# Tuning a nanobody against type III pantothenate kinase

The target is type III pantothenate kinase: MDRMVKALCFDIGNTRIRYGLFGNDELMKKGEGVPDPELLKGVNYIAYTSVSSRNYEKVSRIFEQKRNVLHLSAAAQNILTINYTNPLTLGDDRVANALFLFFKFRNGLIIDAGTFITFDLVRKTTHYPLAIIPGIHLLKEIYKRGDNLKKLTPEIGKIPLPHSTGEAIASGLYSLLRGSFREILSLLSEAPDKIILTGGDAHILKDIISEAQVEEDATLWGIYFWLKNQISDFTL

The starting binder is a 114-residue nanobody: QVQLVESGGGLVQVGGSLRLSCVVSGSRLAFNPMGWYRQAPGKRREMVADISYMSYTDYAGSVKGRFTISRDNAKKTSYLQMNNVKPEDTGVYYCRLYAPTDYWGQGTQVTVSS

Structure prediction before any mutation:
Amino acid sequence: MDRMVKALCFDIGNTRIRYGLFGNDELMKKGEGVPDPELLKGVNYIAYTSVSSRNYEKVSRIFEQKRNVLHLSAAAQNILTINYTNPLTLGDDRVANALFLFFKFRNGLIIDAGTFITFDLVRKTTHYPLAIIPGIHLLKEIYKRGDNLKKLTPEIGKIPLPHSTGEAIASGLYSLLRGSFREILSLLSEAPDKIILTGGDAHILKDIISEAQVEEDATLWGIYFWLKNQISDFTL
Amino acid sequence: QVQLVESGGGLVQVGGSLRLSCVVSGSRLAFNPMGWYRQAPGKRREMVADISYMSYTDYAGSVKGRFTISRDNAKKTSYLQMNNVKPEDTGVYYCRLYAPTDYWGQGTQVTVSS
Repeated sequence: MDRMVKALCFDIGNTRIRYGLFGNDELMKKGEGVPDPELLKGVNYIAYTSVSSRNYEKVSRIFEQKRNVLHLSAAAQNILTINYTNPLTLGDDRVANALFLFFKFRNGLIIDAGTFITFDLVRKTTHYPLAIIPGIHLLKEIYKRGDNLKKLTPEIGKIPLPHSTGEAIASGLYSLLRGSFREILSLLSEAPDKIILTGGDAHILKDIISEAQVEEDATLWGIYFWLKNQISDFTL
Repeated sequence: QVQLVESGGGLVQVGGSLRLSCVVSGSRLAFNPMGWYRQAPGKRREMVADISYMSYTDYAGSVKGRFTISRDNAKKTSYLQMNNVKPEDTGVYYCRLYAPTDYWGQGTQVTVSS
């Protein structure tokens, strides 16, 4: 019986570092931040995405200790054609999300509710990066710029006729998020067959975009699928 | 270099069954989504079934319920199980590997006789 090939995948975001240990097409263990050194024992490959130099530095010493560390970026993959004039400007996490769609569902729309909310479409073998809008935390923080608003705790709610400033904010946030989703879809020539939500705020966005399916670990899975495509000693 | 080799075609009676196989060799692209297409004489090549790496499937309406696509990722092989075949299923069946430059097999003939 051959030994299982284990991969430790890192999603290095602006707000948090997520990691997942994979083997035999299963996510065996996951966590946040800098993993315990014991988790690194028996790991054959490390693969990562990063959109944060600061958070990358928190784990870079781990990467320096391993010989098989691979970085997923737009330039590192030829699995999908990226519909950008300059694909090198596309964030690593968006590439991973598109690869997740491709390898798990073949196509669809993925919405990543992180520090920013990103929209990415896969059709056939083309990745169509779509909108980037502020994430839920960022949207709520902007109200602190108003002298009369900064004491309020912004919430999100479907309120057609608000009766207070708090309700007006809640209604506005709902309309920004739901309305952005509807408009982005309406501009497409065909509706996507599958709509996926991922990211730290996916559960909140699910209440607004109820037609979507939550895939909590999509970005980590996308990195893993890319890694398997790259390595020759993959054992199944 | 990517090679796709179909097998399992042949003559089958109406209502019978046939299993097609497609082995992908020489490429790490073997984990990409795979599909089966068919072409009847004088007609355009049409999609029959697709399967993602994680076995999410899609079927043409004309074969749904009768055909089943599957894959064995360890063997880099896609299968098309054809049950309750009809004369309309006659044609050359092609394996496809989905990539920016698509890869096709040479095809295998399926002939449904009464």

Numbering runs sequentially along each chain and follows no antibody scheme. All structures and binding effects here are computed estimates that await experimental confirmation.

The site centres on the end of a target helix, Phe102 to Phe105, and the neighbouring Arg106. The binder's first recognition loop, CDR1, meets target Phe102 and the region around Lys228. CDR2 runs along the helix end, with its Asp50 forming a salt bridge to target Arg106. CDR3 reaches target Phe102, Ile79 and Leu80.

Each trial mutates the parent sequence, meaning the best design so far, and is compared with it.

## CDR2 and CDR3 around the helix end

Trial 1 combines Tyr56Ile, Tyr98Lys and Pro100Tyr. Under this variant, interaction with the target is predicted to be strongly disfavoured. In the parent, Tyr56 rests against target Phe105 and Lys194, Tyr98 against target Phe102, and Pro100 against target Ile79 and Leu80. The variant cannot be placed reliably, so its contacts are unknown. Removing two aromatic rings may cost packing, but no single mutation can be blamed. The parent sequence stays.

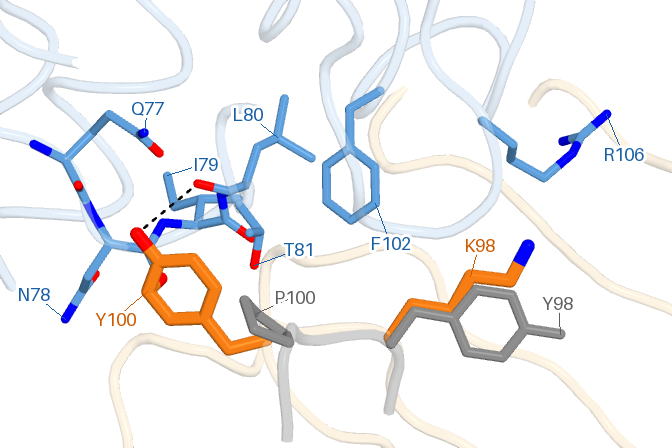
Pro100Tyr and Tyr98Lys near target Ile79, Leu80, Phe102 and Arg106, with old side chains in gray, new ones in orange and target residues in blue. Throughout, dashed lines are the polar contacts of just the one model drawn; the text counts only contacts that most of the models share.

Trial 2 makes Ser52Thr, Tyr53Phe and Pro100Lys. Predicted binding of the target improves after these mutations. Thr52 keeps serine's hydrogen bond to the backbone of target Lys104 and, with an extra methyl group, also meets Phe105 and Arg106. Phe53, lacking tyrosine's hydroxyl, gives up hydrogen bonds to target Asp25 and Lys228 but still lies against Asp25 and Phe225. Binder Met54 loses its backbone hydrogen bond to target Phe103.

Lys100 reaches further than proline, retaining target Ile79 and Leu80 while adding Thr81 and a hydrogen bond to Asn78. A hydrocarbon stem with a polar tip plausibly suits this partly greasy, partly polar loop. This variant becomes the parent sequence.

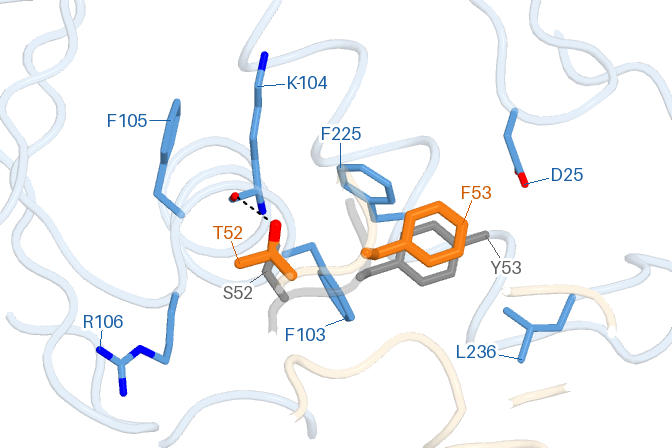
Tyr53Phe and Ser52Thr beside target Asp25, Lys104, Arg106 and Phe225.

Trial 3 introduces Asn32Gly, Asp50Tyr and Thr52Trp. Their computed effect on binding is to reduce it sharply. Gly32 loses asparagine's contact with target Phe102, and the uncharged Tyr50 touches target Arg106 without a salt bridge. Trp52 hydrogen-bonds to the target backbone at Phe102 instead of Lys104.

The whole binder shifts, perhaps to accommodate the larger rings. It gains contacts at target Asp233 and Phe234, but its Pro33 leaves target Phe102 and Arg106, and its Phe53 leaves target Asp25. The mutations are dropped.

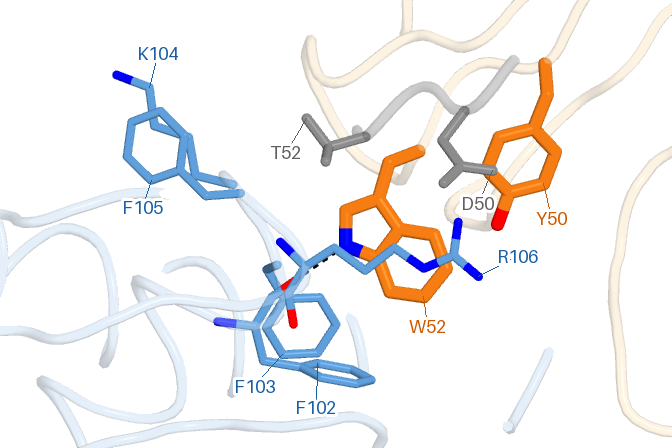
Thr52Trp and Asp50Tyr against target residues Phe102 to Arg106.

Trial 4 applies the reversions Thr52Ser and Phe53Tyr. In this variant, the binder's modelled hold on the target is about unchanged. Ser52 keeps the bond to target Lys104 but no longer reaches Arg106, while Tyr53 regains its hydrogen bonds to target Asp25 and Lys228.

The parent stays, but the comparison is useful. This variant differs from the start only by Pro100Lys, which suggests that the lysine supplies most of the gain in trial 2.

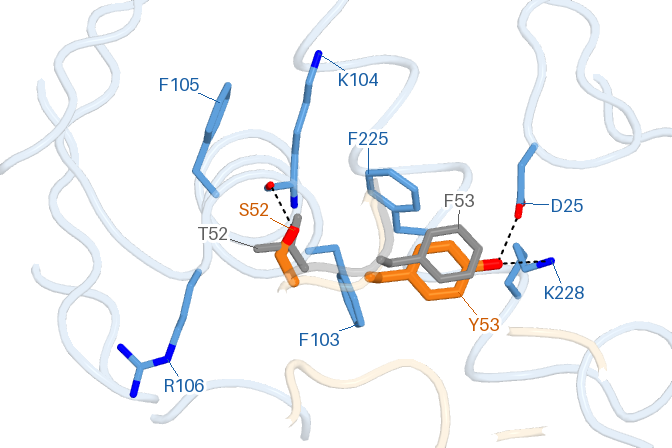
Phe53Tyr and Thr52Ser with target Asp25, Lys104, Phe225 and Lys228.

## The flanks: target Phe105 and the Asn78 loop

Trial 5 combines Thr52Ser, Tyr56Leu and Lys100Arg. The resulting complex is expected to be far looser than the parent's, and no dependable binding arrangement emerges. Ser52 is tolerated in trial 4, so suspicion falls on the other two mutations. Leucine removes the ring lying against target Phe105, and arginine brings a broader charged group to the position facing target Asn78. Either could matter, and none of the three is kept.

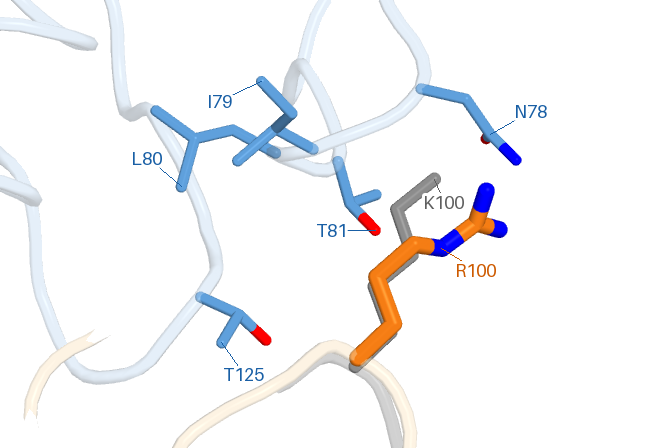
Lys100Arg laid onto the parent's pose, beside target Asn78 to Thr81 and Thr125.

Trial 6 makes Asn32Gly, Tyr56Phe and Tyr98Val. With these mutations, interaction with the target is predicted to be heavily disfavoured. Gly32 only grazes target Phe102, where asparagine sits closely. Phe56 retains target Phe105 and adds Lys194. Val98 contacts target Phe102, whereas this parent's Tyr98 leans on target Arg106.

These modest changes do not readily explain so large a loss, although glycine may make CDR1 too flexible. The parent is retained.

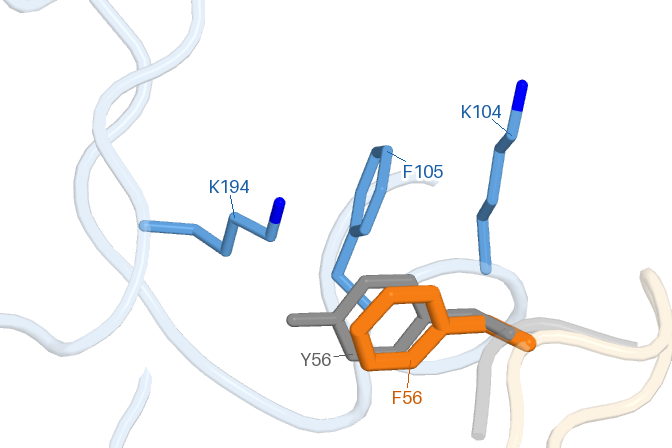
Tyr56Phe next to target Lys104, Phe105 and Lys194.

Trial 7 brings in Asn32Asp, Asp50His and Lys100Ile. Computed binding deteriorates greatly, and the binder's position becomes uncertain. The mutations put a charge where Asn32 meets target Phe102, remove the acid paired with target Arg106, and take away the amine near target Asn78. Lost polar pairing is a plausible cause, and the variant is set aside.

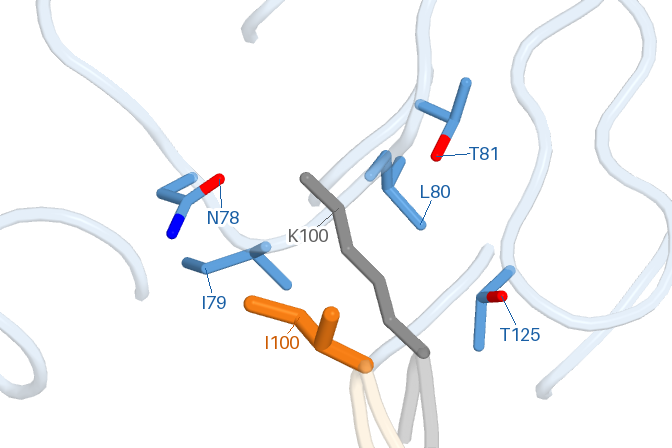
Lys100Ile overlaid on the parent's pose, with target Asn78, Ile79, Leu80 and Thr81.

Trial 8 pairs Asp58Gly with Ala99Pro. What this does to predicted binding is reduce it severely, leaving no trustworthy model of the complex. In the parent, Asp58 only brushes target Arg106 and Ala99 hardly reaches target Thr125, so contacts explain little. Glycine frees a backbone and proline restricts it, so altered loop shape may be responsible. Neither is kept.

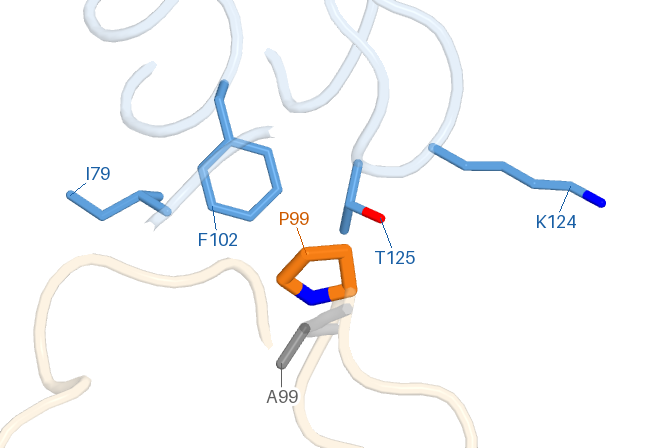
Ala99Pro placed on the parent's pose, near target Ile79, Phe102, Lys124 and Thr125.

## Along target Phe103 and Lys104

Trial 9 makes Thr52Val and Tyr98Ala. The binder's hold is predicted to be much weaker, with no clear placement on the target. Valine has threonine's shape but lacks the hydroxyl that can bond to the backbone of target Lys104. Alanine removes the ring resting on target Arg106. Either loss might account for the result, and the parent stands.

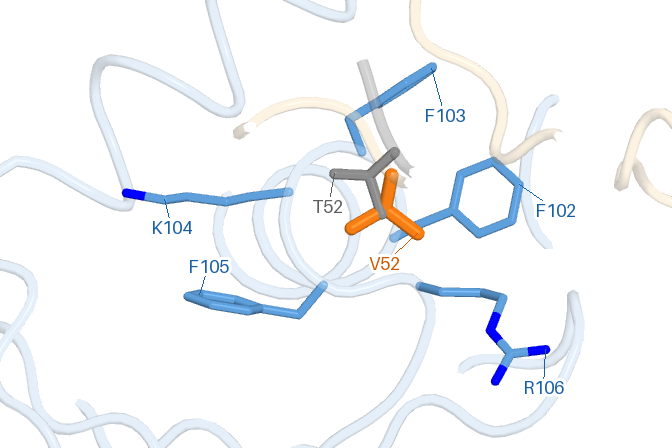
Thr52Val superimposed on the parent's pose, along target Phe102 to Arg106.

Trial 10 combines Thr52Glu, Phe53Asn and Tyr98Asp. The complex bearing them is expected to be far looser than the parent's, and its geometry is unresolved. Charged glutamate cannot replace threonine as a hydrogen-bond donor to the target backbone. The other mutations remove rings from beside target Phe225 and Arg106. Their separate costs are unknown, and all are discarded.

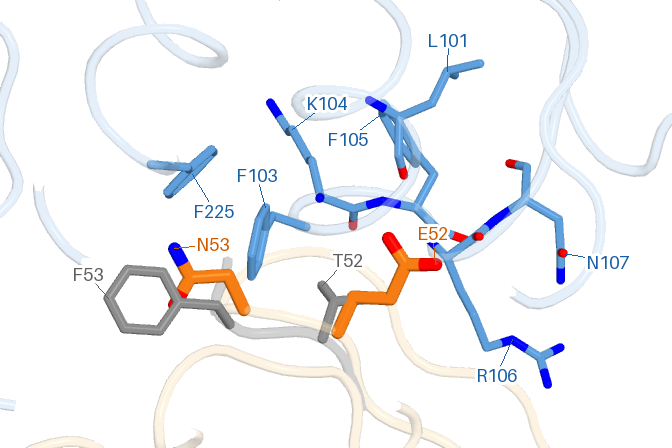
Thr52Glu and Phe53Asn laid onto the parent's pose, near target Phe103, Lys104, Arg106 and Phe225.

Trial 11 pairs Asn32Tyr with Thr52Ser. Under this variant, the modelled interaction is essentially unaffected. Tyr32 extends beyond target Phe102 to Ile79 and Phe103 and hydrogen-bonds to target Asn229. Ser52 keeps its bond to target Lys104 but loses Phe105 and Arg106. There appears to be room for a ring at binder position 32, yet the added contacts bring no net benefit, so the parent stays.

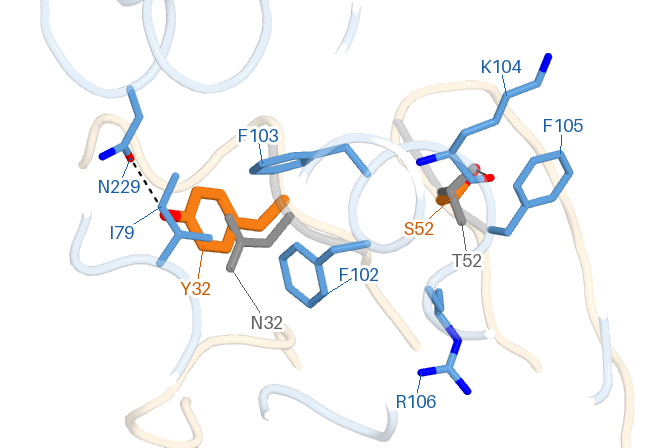
Thr52Ser and Asn32Tyr among target Ile79, Phe102, Phe103, Lys104 and Asn229.

Trial 12 introduces Met54Glu, Asp58Glu and Tyr98Thr. Predicted binding deteriorates markedly, and no reliable contacts can be assigned. The parent's Met54 nestles against target Lys104, Trp221 and Phe225, a largely hydrophobic patch where burying a carboxylate could be costly. The other two mutations alter the surroundings of target Arg106 and may contribute. None carries forward.

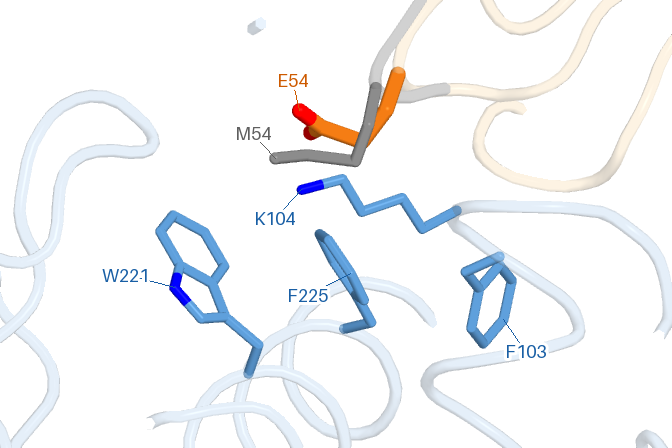
Met54Glu beside target Phe103, Lys104, Trp221 and Phe225.

## CDR1 and the surface around target Arg106

Trial 13 makes Phe31Val and Tyr98Glu. Their computed effect on binding, relative to the parent, is to improve it. Val31 keeps the contact with target Lys228 and adds Phe103. Where Tyr98 simply rests on target Arg106, Glu98 forms a salt bridge with it and also lies against target Phe102.

Binder Arg96 now sits near the like-charged target Arg106, a repulsion that the glutamate may soften. Binder Asn32 eases away from target Phe102, and binder Phe53 loses its backbone bond to target Phe103. The new salt bridge is an attractive explanation for the gain, but neither mutation is tested alone. Both enter the parent sequence.

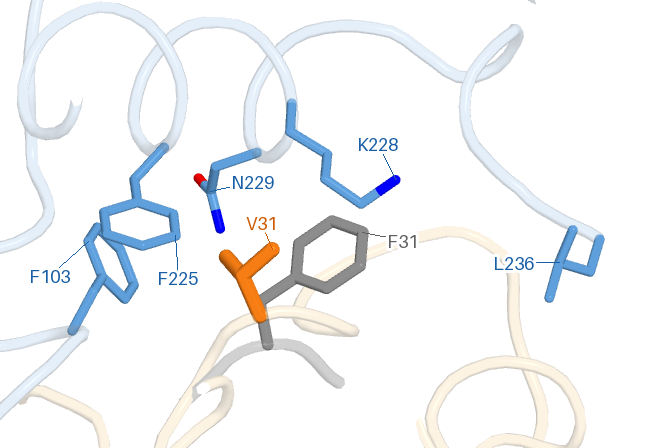
Phe31Val with target Phe103, Phe225, Lys228 and Asn229.

Trial 14 pairs Asn32Tyr with Tyr56Glu. In this variant, the binder's predicted hold is much the same. Tyr32 replaces asparagine's glancing contacts with packing against target Ile79, Phe102 and Phe103. Glu56 stays on target Phe105 and trades Lys194 for Lys104. A ring at binder position 56 therefore seems dispensable, at least alongside Tyr32. The parent is kept.

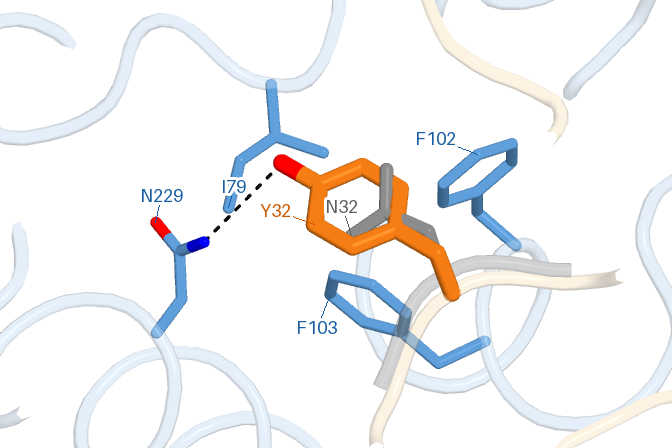
Asn32Tyr near target Ile79, Phe102, Phe103 and Asn229.

## The whole interface

The best design comes from trial 13 and is predicted to bind far better than the start, with a confidently modelled interface. It carries Phe31Val, Ser52Thr, Tyr53Phe, Tyr98Glu and Pro100Lys.

Its sequence is: QVQLVESGGGLVQVGGSLRLSCVVSGSRLAVNPMGWYRQAPGKRREMVADITFMSYTDYAGSVKGRFTISRDNAKKTSYLQMNNVKPEDTGVYYCRLEAKTDYWGQGTQVTVSS

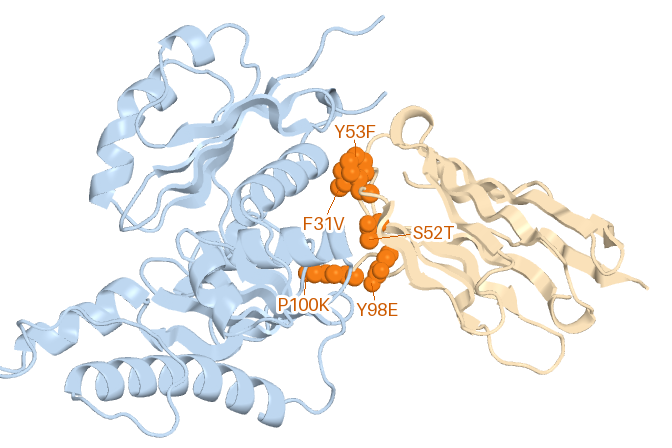
The final complex, with the target in pale blue, the binder in pale orange and side chains that differ from the start as orange spheres.

The predictions favour lysine at binder position 100, spanning the target loop from Asn78 to Thr81, and this is the best-supported single change. Around target Arg106 they favour the binder acids Asp50 and Glu98, the latter together with Val31 against target Phe103 and Lys228. An acid is no guarantee, since the variant containing Asp98 fares badly.

In CDR2, they favour serine or threonine at 52 to bond with the target backbone, phenylalanine or tyrosine at 53 against target Phe225, and methionine at 54 beside target Trp221. Binder positions 32 and 56 allow some variation, though with no predicted gain.

The changes to avoid are replacing Asp50, removing the hydroxyl at 52, putting small polar or charged residues at 53 or 54, and introducing glycine at 32 or 58 or proline at 99. Each appears only alongside other mutations, so these cautions are inferences from the combinations that the predictions disfavour.